Designing a minibinder against a bacterial PAS domain

A phenylalanine on one of the target's strands marked this site, with a strand, a helix and a loop of the binder gathered around its ring. The target was a PAS domain-containing protein from the Rhizobium/Agrobacterium group.

Its sequence was: MWSITDNRLIMDEVTSEYHGFSAEVGAQGVTIEDILERIDIEMRDRVASAIMDSITEKALFDQRYKVIRPDGTTRIIAARARPIFDADDAPFLGLGAVHEVTFKRPRLLGGT

The 63-residue minibinder began as: SNNFKHFVFVLLSSPNFKETIENDPELMALLEKRFRKAGLPEETLKEILDDVGELADEVKAEN

Computed backbone of the complex, before any changes:
Amino acid sequence: MWSITDNRLIMDEVTSEYHGFSAEVGAQGVTIEDILERIDIEMRDRVASAIMDSITEKALFDQRYKVIRPDGTTRIIAARARPIFDADDAPFLGLGAVHEVTFKRPRLLGGT
Amino acid sequence: SNNFKHFVFVLLSSPNFKETIENDPELMALLEKRFRKAGLPEETLKEILDDVGELADEVKAEN
């Protein structure tokens, strides 16, 4: 079983800004815990469970979540990622894309 | 145990997914090296980049 503390998440400049990291920090990579701490507490367990399902059960990661950045601003993020497994069926890489979700009026993210 | 393999996530903004990877030689080199160590051919990396690029388009279209 993978330890979650061994994981790194590498982001481009725009994705880093969405989560309130500098481009340099995002390019070096942050931990999964660092990202989860930026996610609204009401959604954090669901997102953490989806990450674990991806790396243990080969599930597509497909989540929408609210980020609360250190300056107090928020972003609503949609992310999809594929876990990639080696020939021994061990996960070694996840590749995915994100975008900011925009609405013409507010919505509850848990109701999507 | 899995402690010799470190799982790395790479998350990129849509719609810039493939452009960002193709314009970042260090990231491409990282991905190629990890696929080679995993015993996967370079063609598989190209297929996965295309597939994830399509996922990125689907996420945008669902808004």

That ring was the target's Phe92. Nearby, binder residues 7 to 13 formed a strand that paired with target Arg8 to Asp12 on one side and Gly94 to Val98 on the other, while the binder's helices covered the adjoining surface. Every structure and binding outcome here was computed, not measured.

The first round tried L11K and N63D, and the variant was predicted to bind far less tightly than the starting design. The binder's Leu11 had rested against target Leu9, Gly96 and Val98. Lysine gave up that packing and the backbone hydrogen bonds there, probably because a charge suited the nonpolar spot poorly. At the binder's tail, Asp63 gained a salt bridge to target Arg64, but the starting design stayed.

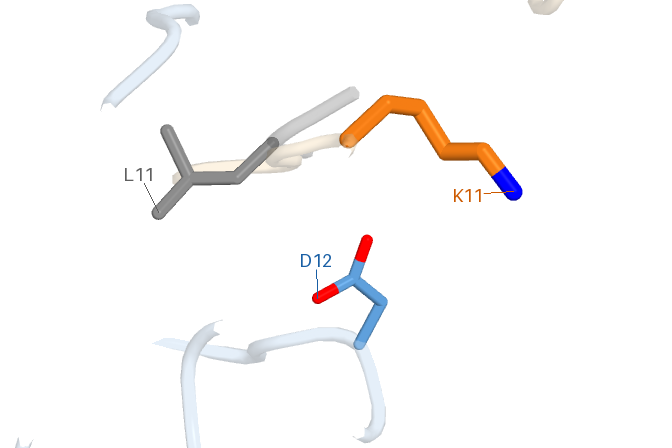
L11K near target Asp12, with the old binder laid onto the new pose, the old side chain gray, the new one orange and the target blue. The close-ups each come from a single predicted structure, whose polar contacts are dashed; the text follows the consensus of the predictions, so the two can differ.

Next came L49I and K60E in the third helix, and their computed effect on binding was favorable. Before and after, these positions only grazed target Leu95 and His99, respectively. Elsewhere, binder Phe4 met target Ile4, but the contacts offered no clear explanation. Both changes entered the best design so far.

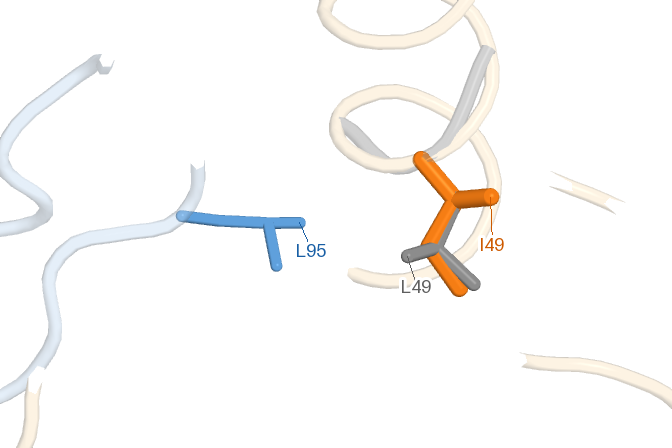
L49I beside target Leu95.

In that binder, S1I and L11F reduced predicted binding. Position 1 stayed free of the target. Phenylalanine kept leucine's contacts and reached target Phe61 and Ala81, yet binder Phe7 shifted its backbone pairing and binder Phe9 left target Ile32. The larger ring may have nudged the strand.

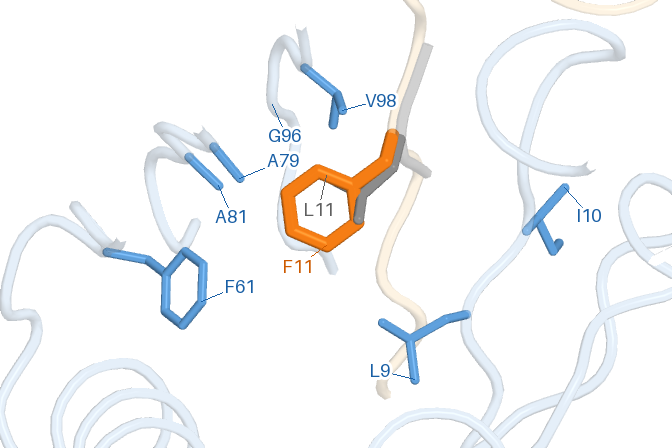
L11F among target Leu9, Phe61, Ala81, Gly96 and Val98.

The L11H and D51G variant was expected to bind less tightly than the best design so far. Histidine reached target Ala81 but lost the backbone bond to target Asp12. In the third helix, glycine removed Asp51's salt bridge to target Arg82. Either a polar ring in nonpolar surroundings or the missing charge pair could have been responsible.

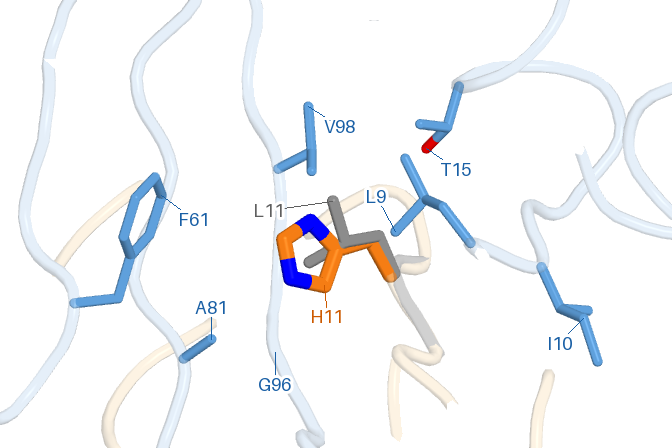
L11H with target Leu9, Ile10, Ala81, Gly96 and Val98.

For round five, R34L and F35I in the second helix, the modelled effect was favorable. Both new side chains lay against target Phe92, although arginine's hydrogen bond to that residue's backbone disappeared, as did position 35's contact with target Leu93. Binder Ala38 gained a backbone bond to target Ala87. The compact nonpolar pair perhaps let the helix settle around the ring, and both changes were carried forward.

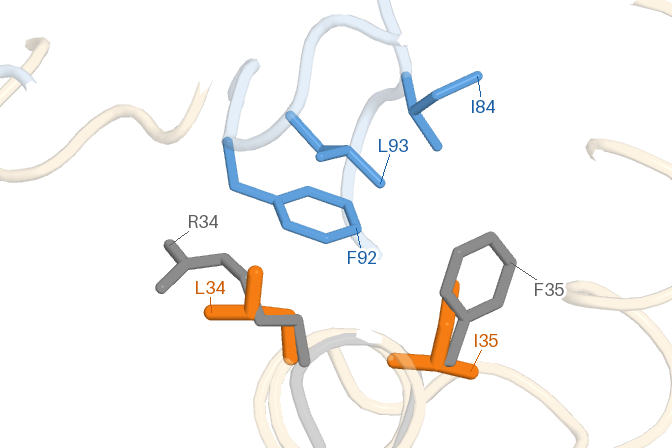
R34L and F35I near target Ile84, Phe92 and Leu93.

On this new background, F4P and L11M lowered computed binding. Methionine added contacts with target Leu9 and Ala81. In the binder's opening loop, however, Phe4 had touched target Ile4, Ile55 and Pro91, and proline held none of them. That loss plausibly outweighed anything methionine offered.

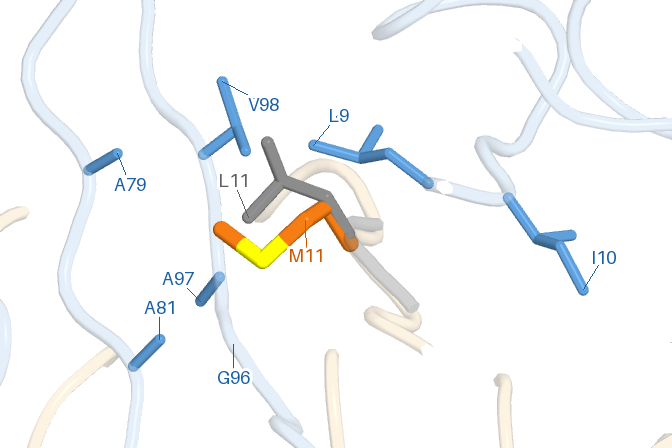
L11M among target Leu9, Ala81, Gly96 and Val98.

With L12M and S14F, the binder was predicted to hold far less tightly. Methionine preserved Leu12's strand pairing with target Gly96 and Val98. Just past the strand, phenylalanine kept the backbone pairing with target Val98 but lacked the hydroxyl through which Ser14 had also bonded to it. The lost bond and added bulk may both have mattered.

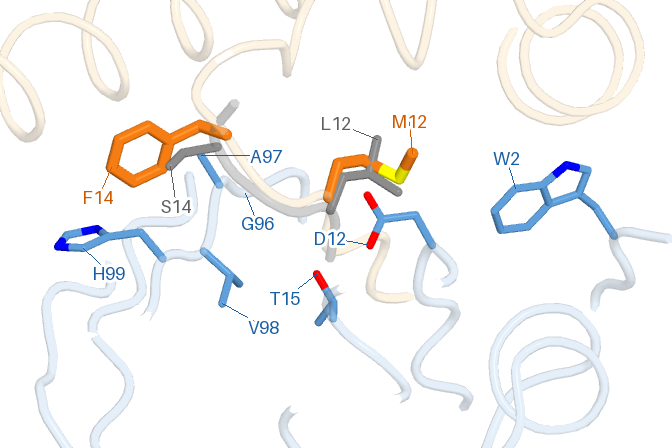
L12M and S14F with target Asp12, Gly96, Val98 and His99.

Round eight brought I48W and E60S to the third helix, with a strongly unfavorable predicted effect. Ile48 had sat against target Ile84 and Leu95, and tryptophan spread onto their neighbors too, bonding to the backbone of target Arg82. Serine lost a glancing contact with target His99. Meanwhile binder Phe4 left target Ile55 and Pro91, suggesting that making room for the large ring disturbed the fit elsewhere.

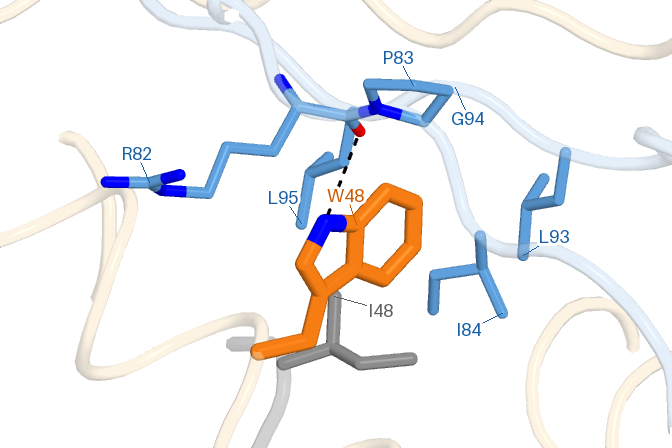
I48W against target Arg82, Pro83, Ile84 and Leu95.

Within the binder's strand, L11V and S13T reduced modelled binding. Valine traded contact with target Gly96 for Leu9, and threonine added hydrogen bonds to target Thr15. Yet binder Lys5 and Phe7 lost their backbone bonds to target Asp6. Branched residues usually suit strands, but these may have shifted this one.

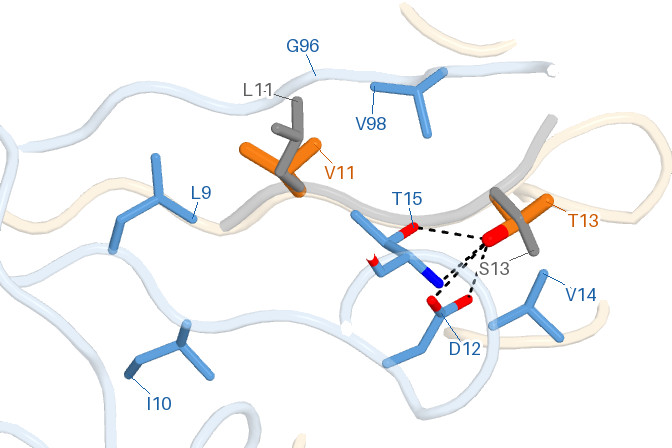
L11V and S13T with target Leu9, Asp12, Thr15 and Val98.

The variant carrying L30Q and D51P was expected to bind much more weakly than the best design so far. Leu30, in the second helix, had only brushed target Arg8 and Ile10, and glutamine made no lasting contact. Proline removed the salt bridge to target Arg82 and, having no backbone amide hydrogen, probably distorted the third helix.

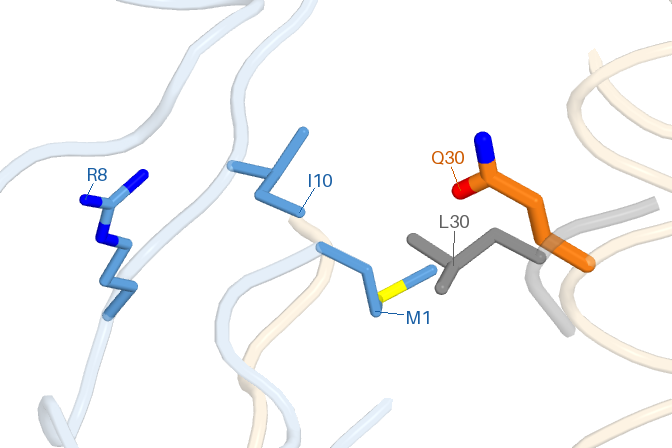
L30Q near target Met1, Arg8 and Ile10.

For S13T with I21L, the computed effect was strongly unfavorable. Threonine again bonded to target Thr15 through its side chain, while leucine in the first helix lost Ile21's contact with target Leu95. Side-chain shape may have mattered at position 21, though neither change was tested alone.

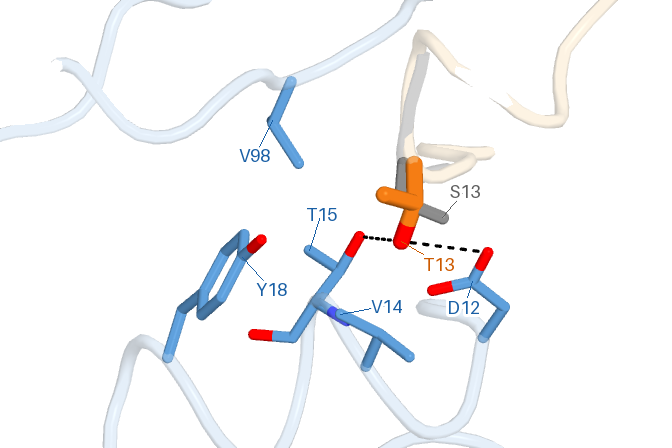
S13T beside target Asp12, Val14 and Thr15.

In round twelve, L11F and I49W sharply reduced predicted binding. Phenylalanine reached beyond leucine's contacts to target Leu9, Phe61, Ala79 and Ala81. Tryptophan lost Ile49's light touch on target Leu95 and may have crowded the binder's own helices. Again, more contact at position 11 had not made a better design.

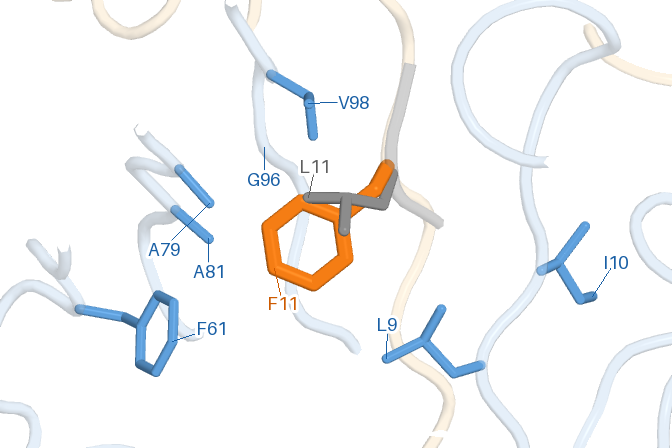
L11F among target Leu9, Phe61, Ala79 and Ala81.

Taken together, L12T and A38I were predicted to make binding far weaker. Binder Leu12 had paired with target Gly96 and Val98, and binder Ala38 had nestled against target Asp86 and Phe92. The variant could not be placed reliably, so its contacts were unknown. Crowding by isoleucine was one possible cause.

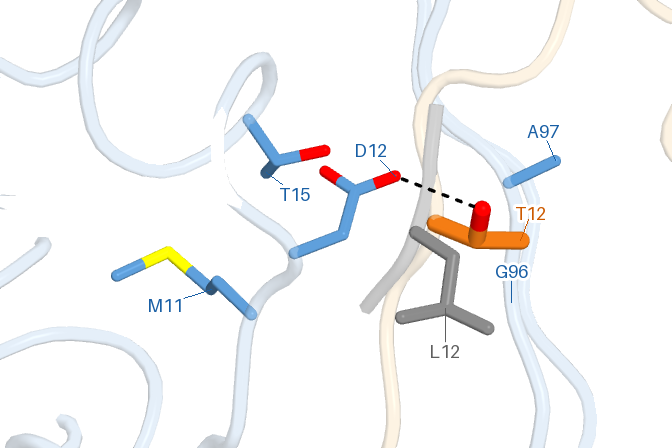
L12T with target Met11, Asp12, Gly96 and Ala97.

Then came L40P and D51R, whose modelled effect was strongly unfavorable. Leu40, in a binder loop, had touched target Asp86 and Phe92, while binder Asp51 had paired with target Arg82. No trustworthy arrangement emerged here either, so repulsion between the arginines, or a loop bent by proline, remained conjecture.

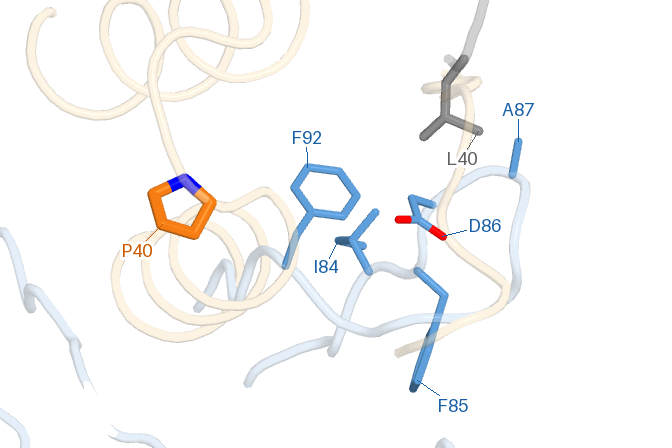
L40P laid onto the earlier design's pose, near target Ile84, Asp86 and Phe92.

The changes N2S and L12H lowered expected binding. Near the binder's start, serine lost a faint contact with target Ser3. Histidine kept Leu12's contacts, but binder Ile21 left target Leu95 and binder Leu55 left target Leu60. Ile21 had also let go in the L12M variant, hinting that Leu12 helped position the first helix.

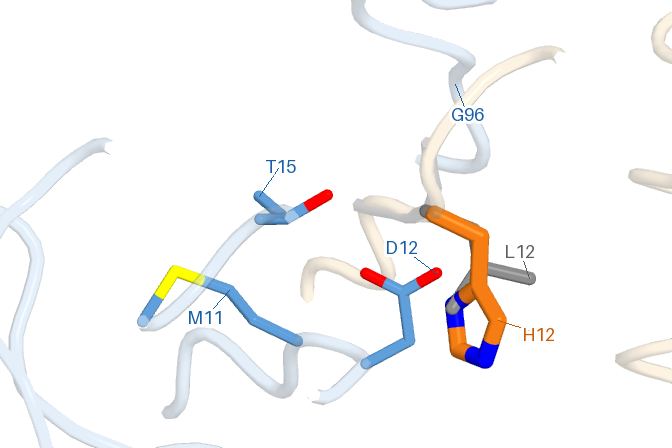
L12H beside target Met11, Asp12, Thr15 and Gly96.

The K5Y and F9L variant was computed to bind far less tightly. In the opening loop, tyrosine exchanged a backbone bond to target Asp6 for contact with target Ala90 and Pro91. Leucine maintained the strand pairing and touched target Gly94 and Leu95, but lost Phe9's reach to target Ile4, Ile32 and Ile51. It may have been too small for that nonpolar space.

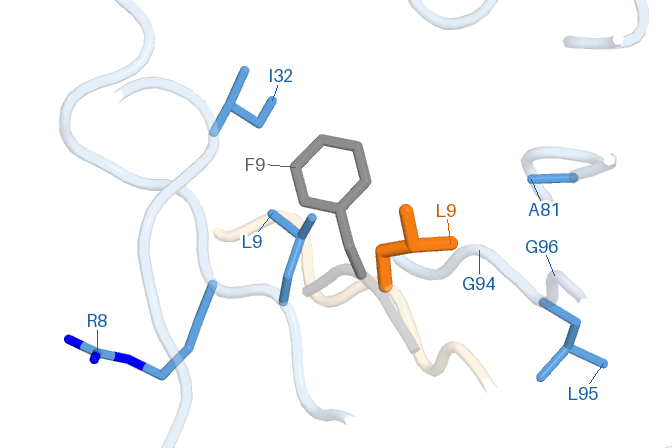
F9L among target Leu9, Ile32, Gly94 and Leu95.

For P15E and E60K, the predicted effect was favorable. In the loop after the strand, glutamate just reached target His99, where proline had made no stable contact. The restored Lys60 lay against that histidine, which Glu60 had only skimmed, and binder Ser14 gained a hydrogen bond to it. Removing proline perhaps freed the loop, but the two contributions could not be separated. Both changes were kept.

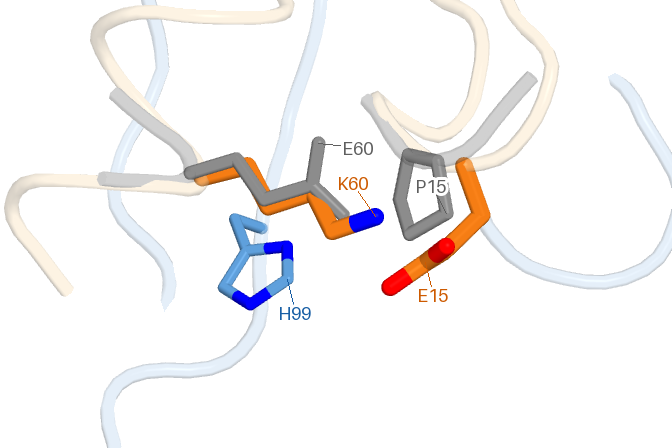
E60K and P15E around target His99.

That design was the best overall, and was predicted to bind far better than the start. With position 60 back to lysine, its net changes were P15E, R34L, F35I and L49I.

Its sequence was: SNNFKHFVFVLLSSENFKETIENDPELMALLEKLIRKAGLPEETLKEIIDDVGELADEVKAEN

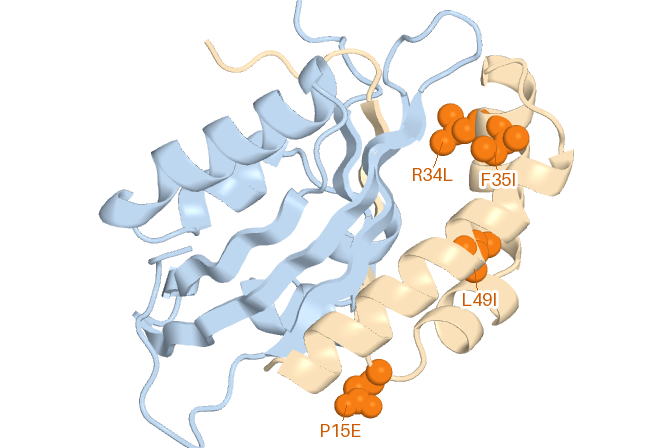
The whole final complex, with the target pale blue, the binder pale orange and the side chains that differ from the start as orange spheres.

So what did this target want? The predictions favored a binder strand bonded along both edges, with aromatic Phe7 and Phe9 against nonpolar target residues, valines at 8 and 10, leucines at 11 and 12, and small serines at 13 and 14. Around target Phe92, they favored aliphatic side chains at binder positions 34, 35 and 40, with a small alanine at 38. Binder Phe4 covered target Ile55, and isoleucines at binder positions 21 and 48 met target Leu95. On the polar side, the preferred design paired binder Asp51 with target Arg82, binder Glu58 and Glu62 with target Arg80, and binder Ser14 and Lys60 with target His99.

The predictions went against designs that replaced the binder's Leu11, Leu12 or Asp51, removed the rings at 4 or 9, or put tryptophan at 48 or 49. Because changes came in pairs, each of those lessons was an inference. Added contact at one position often came with lost contact elsewhere, and the predictions tended to favor side chains that fitted the available space and left the strand pairing intact.